# Designing a nanobody against a Chitinophagaceae helix-turn-helix protein

The surface this nanobody covers has three parts: the target's largely nonpolar N-terminus, a helix with both hydrophobic and charged side chains, and a strand near the C-terminus. The target is a helix-turn-helix type 11 domain-containing protein from Chitinophagaceae, possibly a single domain of it. All structures and changes in binding here are computationally predicted, not measured.

Target sequence: MPELGNVFSTIKLYVQDAPSKGFVSFEAIATKAGVSRATLRIHLESLKKMKLITYSATGQCFLTVTKLGMETKQLAVAG

Starting nanobody: QVQLQESGGGLVQAGGSLRLSCAASGSKLSLYLWDWDRQAPGKQRELVATIFKDGETRYADSVKGRFTISRDNAKNTVYLQMNSLKPEDTAVYYCNAFELTSRGYFVLYWGQGTQVTVSS

Structure prediction before any mutation:
Amino acid sequence: MPELGNVFSTIKLYVQDAPSKGFVSFEAIATKAGVSRATLRIHLESLKKMKLITYSATGQCFLTVTKLGMETKQLAVAG
Amino acid sequence: QVQLQESGGGLVQAGGSLRLSCAASGSKLSLYLWDWDRQAPGKQRELVATIFKDGETRYADSVKGRFTISRDNAKNTVYLQMNSLKPEDTAVYYCNAFELTSRGYFVLYWGQGTQVTVSS
Repeated sequence: MPELGNVFSTIKLYVQDAPSKGFVSFEAIATKAGVSRATLRIHLESLKKMKLITYSATGQCFLTVTKLGMETKQLAVAG
Repeated sequence: QVQLQESGGGLVQAGGSLRLSCAASGSKLSLYLWDWDRQAPGKQRELVATIFKDGETRYADSVKGRFTISRDNAKNTVYLQMNSLKPEDTAVYYCNAFELTSRGYFVLYWGQGTQVTVSS
């Protein structure tokens, strides 16, 4: 599983279970996904560009998964 | 269906260079982004570099300034130029691609990997 795919799945589970009402801990997400905070930042940018999530890059750590993100499946295809 | 094939790995002395290639074959695609991951023995898989459809790039801190990701749209191929290689760069390198389907889904593809070994 590509690391981006693992991070995205982790985020979806996190927002389903989180009592945070949209506020998130990037440290907690990074820990659950097994990546550094720096790596998580790169993946968050990728997911945002793909329109799968929205998030605040400043201060408030606010994240949502879009309708497209909730409907997107991940398929593992070994080449 | 998309198939990804990595190539260009091998054994190289520390300080040397390698160029990895990742060729996509199969159906014509709206590939949205490509990245390279690597996995060293006993370590977790980690991101190395990302290139987006618009040409924007990102790099892990451990490779920044030494590695360059690029793409050739005509050949459906992505490259990773690795300079100033260190023994710590020894790993299997995987190419990954993300397709945006016409149905609005993203699909993830990855190859079998190519071994890079950097001797001291």

Residues are numbered sequentially along each chain, not by an antibody scheme, and belong to the binder unless marked as the target's. At the start, the CDR1 and CDR2 loops face the helix, while CDR3 reaches the N-terminus, the end of the helix and the strand. Each variant is made from, and compared with, the best design so far, called the incumbent.

1. What happens when CDR3 takes p.Phe106Tyr and p.Tyr109Met? The modelled interaction gets weaker. In the incumbent, Phe106 rests against target Met50 and Leu52, and Tyr109 against target Val77. The variant cannot be placed reliably. A hydroxyl may be unwelcome among nonpolar neighbours, but either substitution could be responsible.

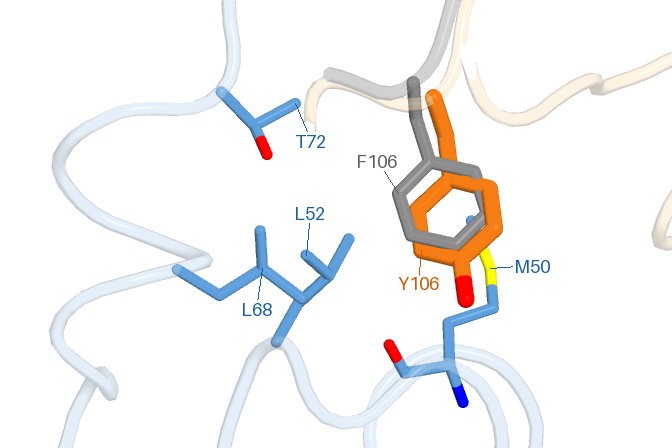
Here p.Phe106Tyr is overlaid on the earlier pose near target Met50 and Leu52, with the old side chain gray, the new one orange and target residues blue. Throughout, dashed lines are the polar contacts of just the one model drawn; only those that persist from model to model count as bonds in the text.

2. How does the pair p.Tyr105Thr and p.Val107Ile fare? This variant is expected to be a stronger binder and becomes the incumbent. Tyr105 lies against target Glu71, whereas Thr105 meets target Leu75, previously the partner of Val107. Ile107 only grazes target Leu75 and Val77. Elsewhere, Arg58 gains a salt bridge to target Glu45, and Gln112 loses its hydrogen bond to the backbone of target Gly79. Threonine's β-branching may suit an extended CDR3 beside the target strand, though neither substitution is isolated.

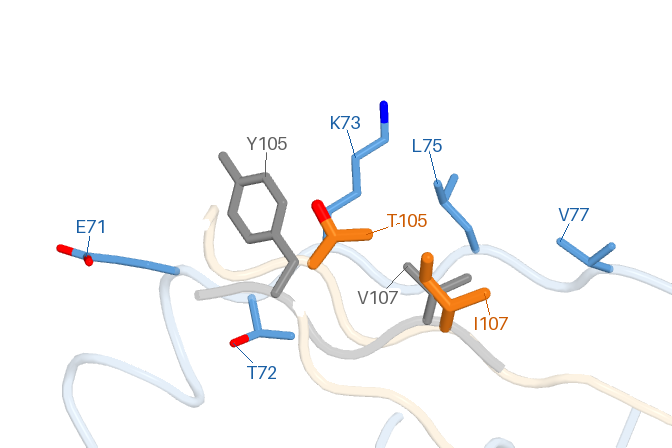
Substitutions p.Tyr105Thr and p.Val107Ile appear with target Glu71, Leu75 and Val77.

3. What does p.Phe52Leu do in CDR2? It is predicted to be very harmful. Phe52 lies over Ser46 and Lys49 on the target helix, and with leucine no dependable binding arrangement emerges. A flat ring probably covers this patch in a way that a smaller, branched side chain cannot.

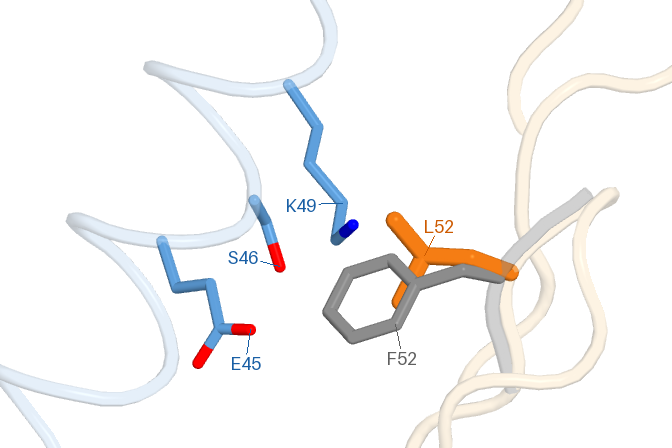
An overlay on the earlier pose shows p.Phe52Leu by target Glu45, Ser46 and Lys49.

4. What comes of combining p.Leu33Val, p.Phe106Trp and p.Leu108Tyr? The calculation strongly disfavors them. Leu33 in CDR1 touches target Leu4, Ser46 and Met50, while Phe106 sits among target Leu4, Phe8, Met50 and Leu52. The backbones of Phe106 and Leu108 also hydrogen-bond to the target strand. Larger rings could disturb that pairing and valine could leave a gap, but the variant's placement is too uncertain to tell.

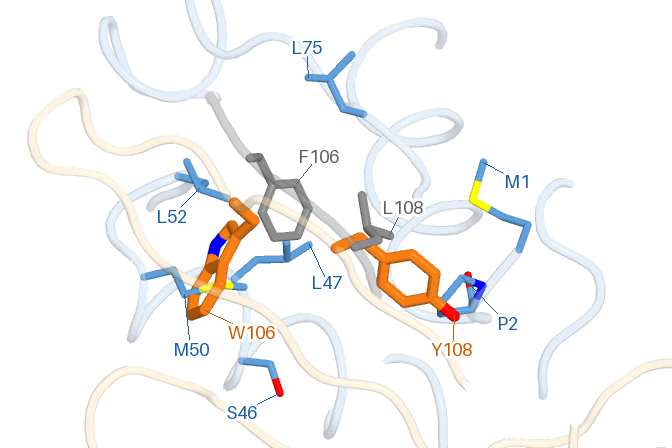
Substitutions p.Phe106Trp and p.Leu108Tyr are superimposed on the earlier pose near target Pro2, Met50 and Leu75.

5. How about p.Glu56Tyr with p.Tyr109Phe? The expected result is a much weaker binder, with no settled pose. Glu56 in CDR2 forms a salt bridge with target Lys49, although it also sits near the like-charged target Glu45. Tyrosine cannot make that bridge, which may matter more than removing the hydroxyl from Tyr109 beside target Val77.

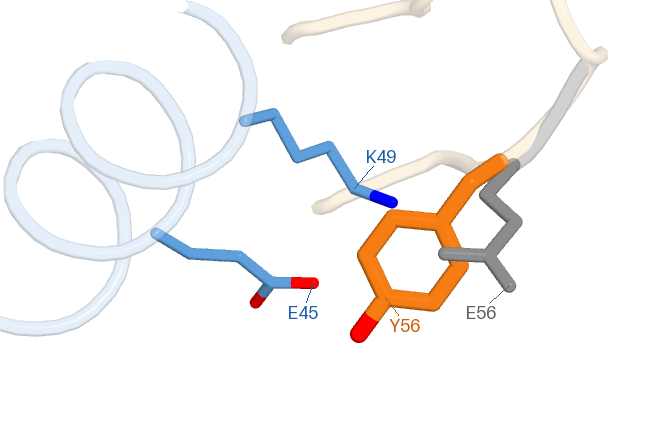
Target Glu45 and Lys49 accompany p.Glu56Tyr, drawn on the earlier pose.

6. Where do p.Phe52Leu, p.Leu108Ile and p.Tyr109Met lead? The modelled interaction gets far weaker and its geometry unclear. In the incumbent, Leu108 contacts target Pro2 and Gln74, and Tyr109 contacts target Val77. Since p.Phe52Leu is already damaging alone, little can be learned about its two companions.

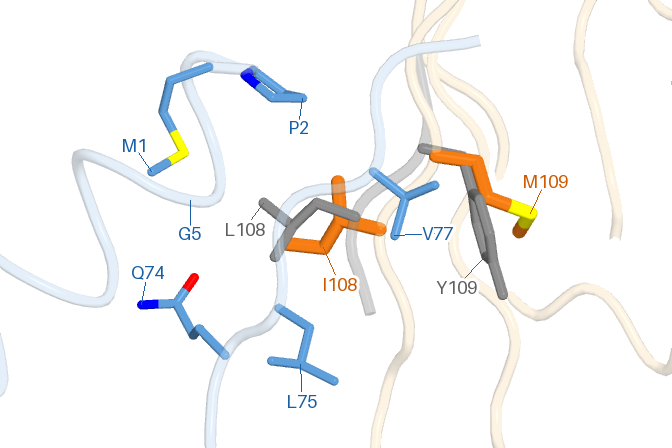
The earlier pose carries p.Leu108Ile and p.Tyr109Met near target Pro2, Gln74 and Val77.

7. What is the effect of p.Ile107Met alone? It is heavily disfavored, and the binder finds no convincing position. Ile107 only brushes target Leu75 and Val77, so its contacts do not explain the loss. Perhaps its branched side chain steadies the CDR3 strand better than flexible methionine does.

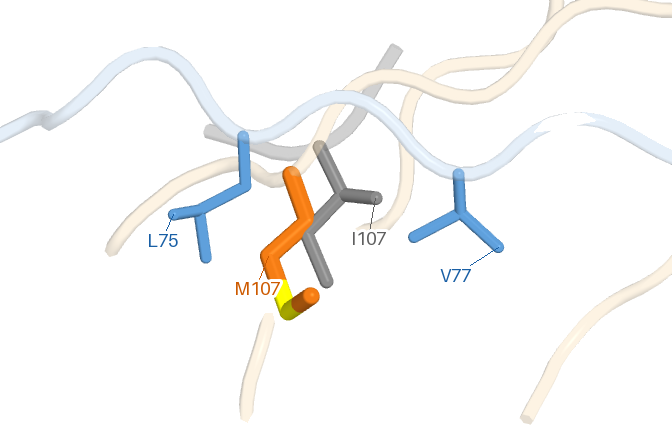
Substitution p.Ile107Met is shown beside target Leu75 and Val77.

8. What if p.Phe52Leu comes with p.Gly104Val? Predicted binding falls sharply, leaving no trustworthy pose. Gly104 in CDR3 lightly touches target Glu71, Thr72 and Lys73, where valine might crowd the loop. Losing the Phe52 ring from the helix could, however, account for the result by itself.

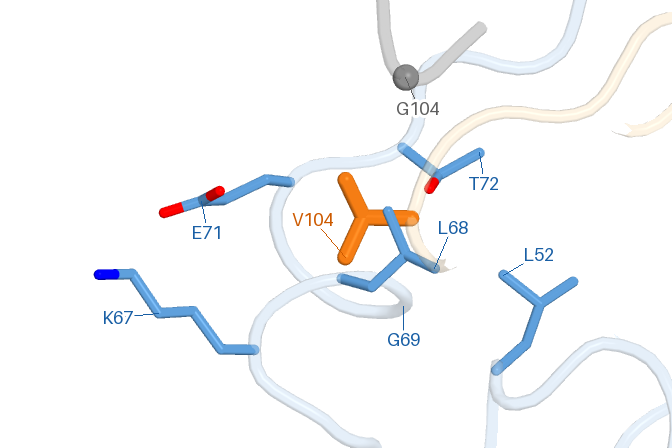
An overlay on the earlier pose places p.Gly104Val near target Leu68, Glu71 and Thr72.

9. How does the design respond to p.Arg58Asp and p.Phe106Leu? The pair is predicted to be roughly neutral, so the incumbent stays. Arg58 contacts target Ile42 and pairs with target Glu45, whereas Asp58 has no consistent partner. Leu106 meets target Leu52, Leu68, Thr72 and Leu75, and its backbone hydrogen bonds shift from target Lys73 and Leu75 to Gln74 and Ala76. Because the pose differs, this does not show that the original contacts are dispensable.

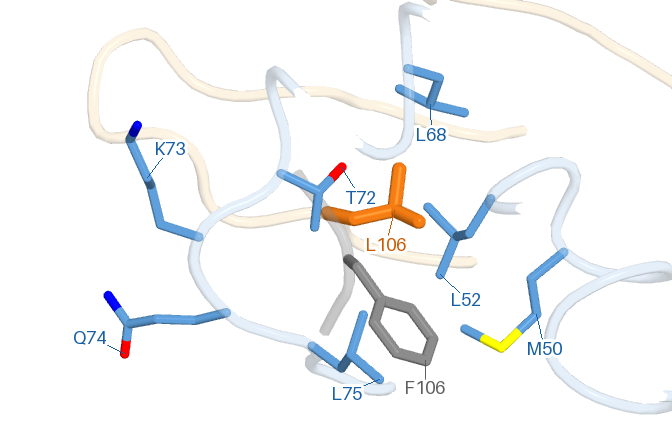
Substitution p.Phe106Leu appears among target Leu52, Leu68, Thr72 and Leu75.

10. What follows from p.Leu100Tyr and p.Gly104His? This is expected to be a far weaker binder, and its orientation is unresolved. Leu100 leans on target Leu52, and Gly104 skims the approach to the target strand. Both substitutions add bulk to CDR3, possibly more than fits here.

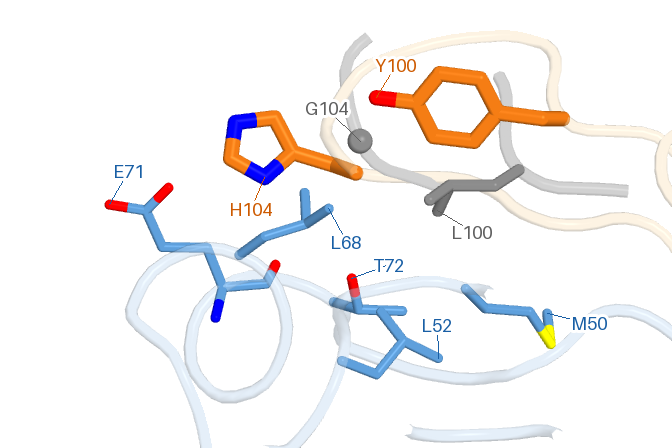
Target Leu52, Leu68 and Glu71 are drawn with p.Leu100Tyr and p.Gly104His.

11. What do p.Tyr32Asn, p.Phe52Tyr and p.Ile107Val do together? They are predicted to be very harmful. The old side chains touch the target at Met50, at Ser46 and Lys49, and faintly along the strand, respectively. With all three CDRs altered and no reliable new pose, the cause cannot be assigned.

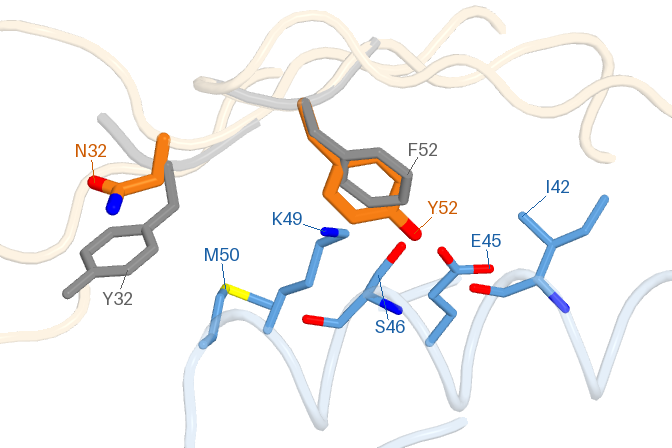
Substitutions p.Phe52Tyr and p.Tyr32Asn are laid over the earlier pose by target Ser46, Lys49 and Met50.

12. How do p.Leu33Val, p.Phe98Tyr and p.Phe106Leu compare with the incumbent? The modelled interaction gets much weaker, with no clear arrangement. All three original side chains touch target Leu4, and Leu33 and Phe106 also share target Met50. Reshaping them together may loosen this hydrophobic cluster.

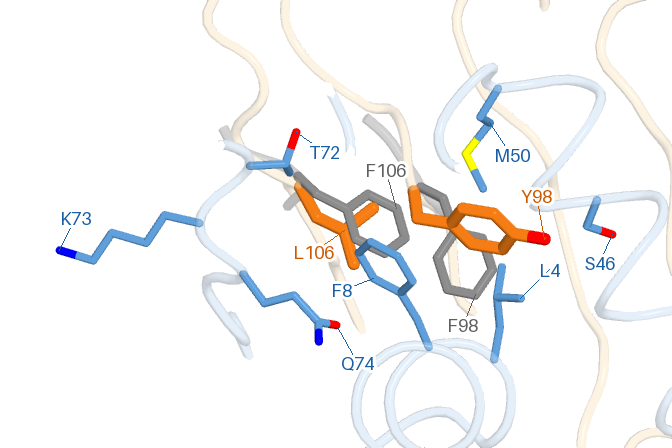
On the earlier pose, p.Phe106Leu and p.Phe98Tyr appear near target Leu4, Phe8 and Met50.

13. What about p.Phe98Leu by itself? The calculation strongly disfavors it and cannot place the binder with confidence. Phe98 in CDR3 presses against target Pro2 and Leu4. Leucine is also hydrophobic, so the ring's reach and flat face probably matter, as aromatic rings often stack well on proline.

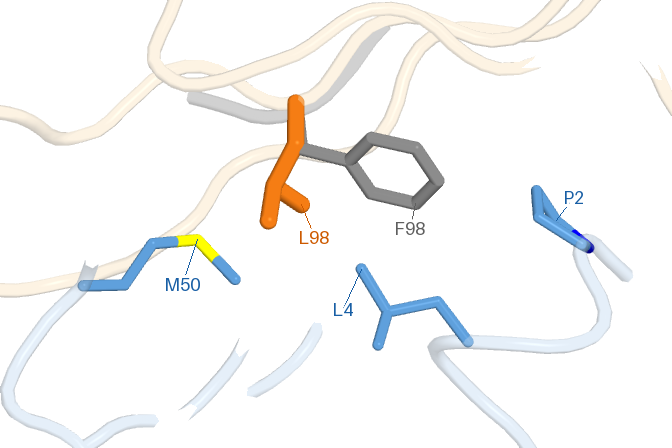
Substitution p.Phe98Leu is overlaid on the earlier pose with target Pro2, Leu4 and Met50.

14. What happens when CDR2 takes p.Thr50Phe, p.Phe52Leu and p.Arg58Tyr? Binding is expected to weaken greatly, and no firm pose remains. Thr50 scarcely reaches target Ile42 and Ser46. Any effect of a ring there is obscured by the loss of both Phe52 and the salt bridge from Arg58 to target Glu45.

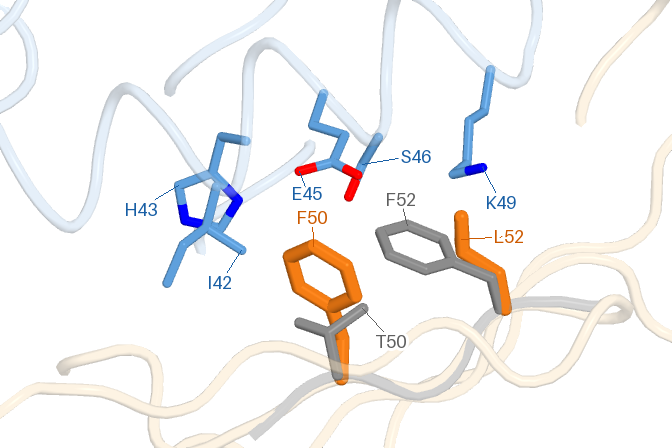
The earlier pose displays p.Phe52Leu and p.Thr50Phe beside target Ile42, Ser46 and Lys49.

15. How does p.Phe52Tyr fare alone? It is predicted to be harmful, though less so than leucine. The variant's contacts are uncertain, but keeping a ring may preserve some fit over target Ser46 and Lys49, while the added hydroxyl may be hard to accommodate.

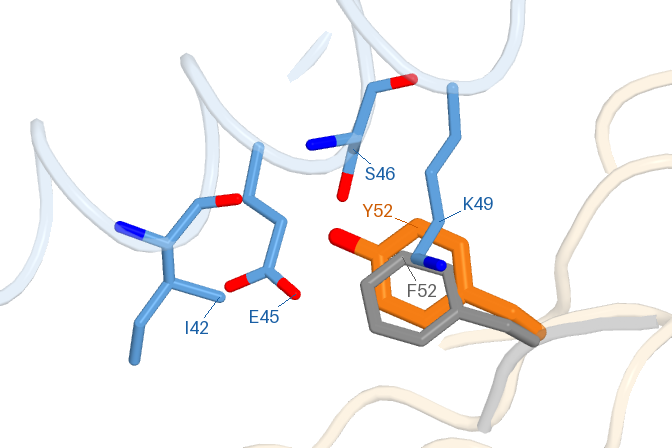
Substitution p.Phe52Tyr is superimposed on the earlier pose near target Glu45, Ser46 and Lys49.

16. What results from p.Phe98Tyr, p.Phe106Leu and p.Tyr109Arg? The modelled interaction gets stronger, and all three pass into the new incumbent. Tyr98 still contacts target Pro2 and Leu4. Leu106 covers less than phenylalanine, touching target Met50 and Gln74, but keeps the backbone bonds to target Lys73 and Leu75. Arg109 only grazes target Pro2 and Val77, and Trp110 now packs against the latter. Framework Asp37 and Leu47 lose their hydrogen bonds to target Glu3, and Leu100 leaves target Leu52, so the contacts do not readily explain the gain. Variant 12 shares two of these substitutions, so the difference lies in keeping Leu33, adding Arg109, or both.

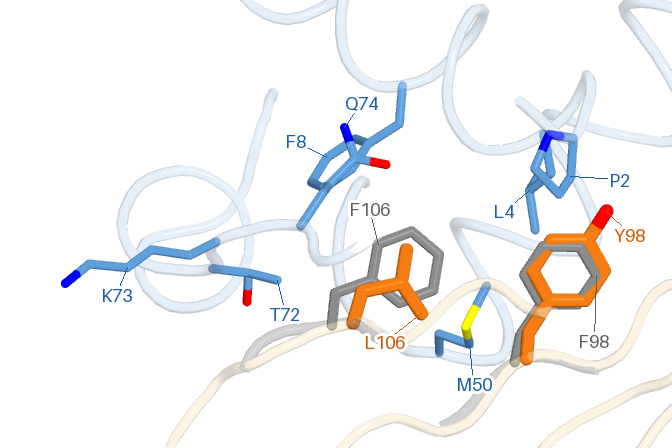
Substitutions p.Phe106Leu and p.Phe98Tyr are shown with target Pro2, Leu4, Met50 and Gln74.

17. Where do p.Tyr98Phe and p.Leu108Phe take the design? It is expected to be a much weaker binder. Position 98 retains target Pro2 and Leu4 as partners. Phe108 keeps the backbone pairing, gains target Met1 and Gly5, and loses target Ala76. These contacts leave the size of the drop unexplained; crowding at 108 and the missing hydroxyl at 98 are both possible causes.

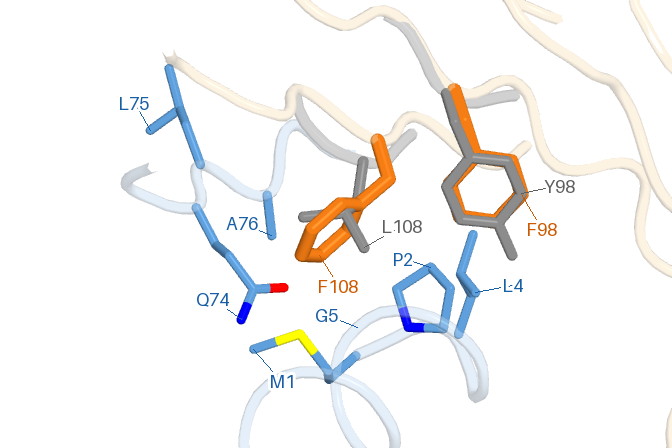
Target Met1, Pro2, Leu4 and Gly5 appear with p.Leu108Phe and p.Tyr98Phe.

18. What do p.Tyr59Glu, p.Tyr98Phe and p.Ile107Val bring? They are strongly disfavored by the calculation, which yields no dependable complex. Tyr59 in CDR2 just reaches target Ile42, Tyr98 covers target Pro2 and Leu4, and Ile107 now rests on target Leu75. Trimming the last two side chains may cost some fit, but the new charge could also be responsible.

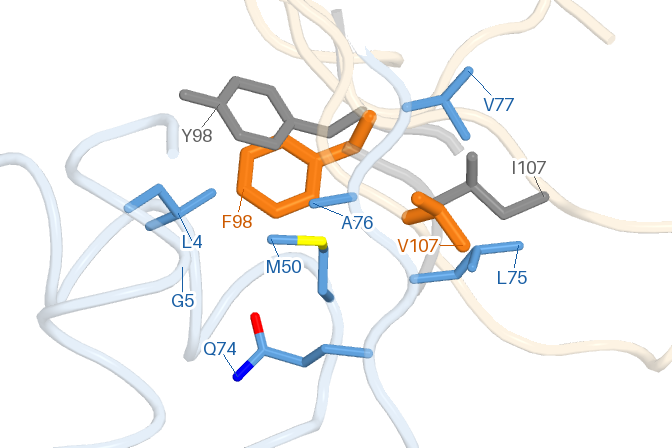
An overlay on the earlier pose shows p.Tyr98Phe and p.Ile107Val with target Leu4, Leu75 and Val77.

19. What does p.Tyr32Asn do alone? It is predicted to be helpful and is carried forward. This CDR1 position contacts target Met50 before and after, so the contacts offer no clear reason, although a smaller side chain may fit more easily. The loss in variant 11 therefore probably arises from its other substitutions or from the different background.

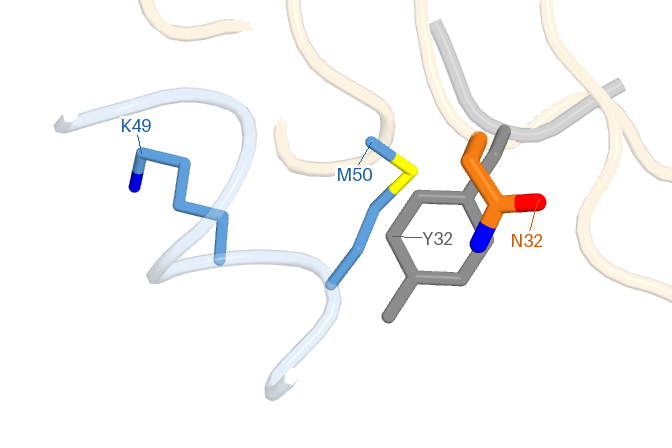
Substitution p.Tyr32Asn is drawn beside target Lys49 and Met50.

Variant 19 is the best design overall, carrying p.Tyr32Asn, p.Phe98Tyr, p.Tyr105Thr, p.Phe106Leu, p.Val107Ile and p.Tyr109Arg. It is expected to be a much stronger binder than the starting nanobody, and its interface is modelled with moderate confidence.

Final nanobody: QVQLQESGGGLVQAGGSLRLSCAASGSKLSLNLWDWDRQAPGKQRELVATIFKDGETRYADSVKGRFTISRDNAKNTVYLQMNSLKPEDTAVYYCNAYELTSRGTLILRWGQGTQVTVSS

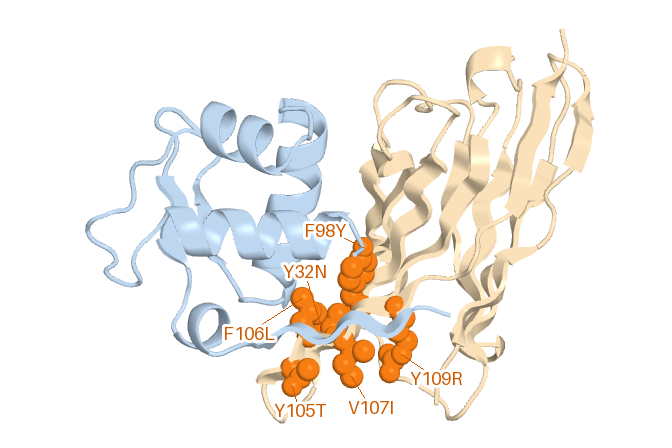
The whole final complex shows the target in pale blue and the binder in pale orange, with side chains that differ from the start as orange spheres.

Against this target, the predictions favor a CDR3 that pairs with the C-terminal strand, the backbones of Gly104, Leu106, Leu108 and framework Trp110 bonding along target Lys73, Leu75, Val77 and Gly79. The preferred design has β-branched threonine and isoleucine at 105 and 107. For the nonpolar patch of target Pro2, Leu4 and Met50, it offers an aromatic ring at 98, leucines at 33, 106 and 108, and a compact asparagine at 32. On the helix, the predictions favor phenylalanine at 52, with acidic Asp54 and Glu56 facing target Lys49 and basic Arg58 facing target Glu45.

The clearest choices to avoid, each disfavored alone, are leucine or tyrosine at 52, leucine at 98 and methionine at 107. Extra bulk at 104, 106 or 108 and valine at 33 also look unfavorable, although they are tested only alongside other substitutions.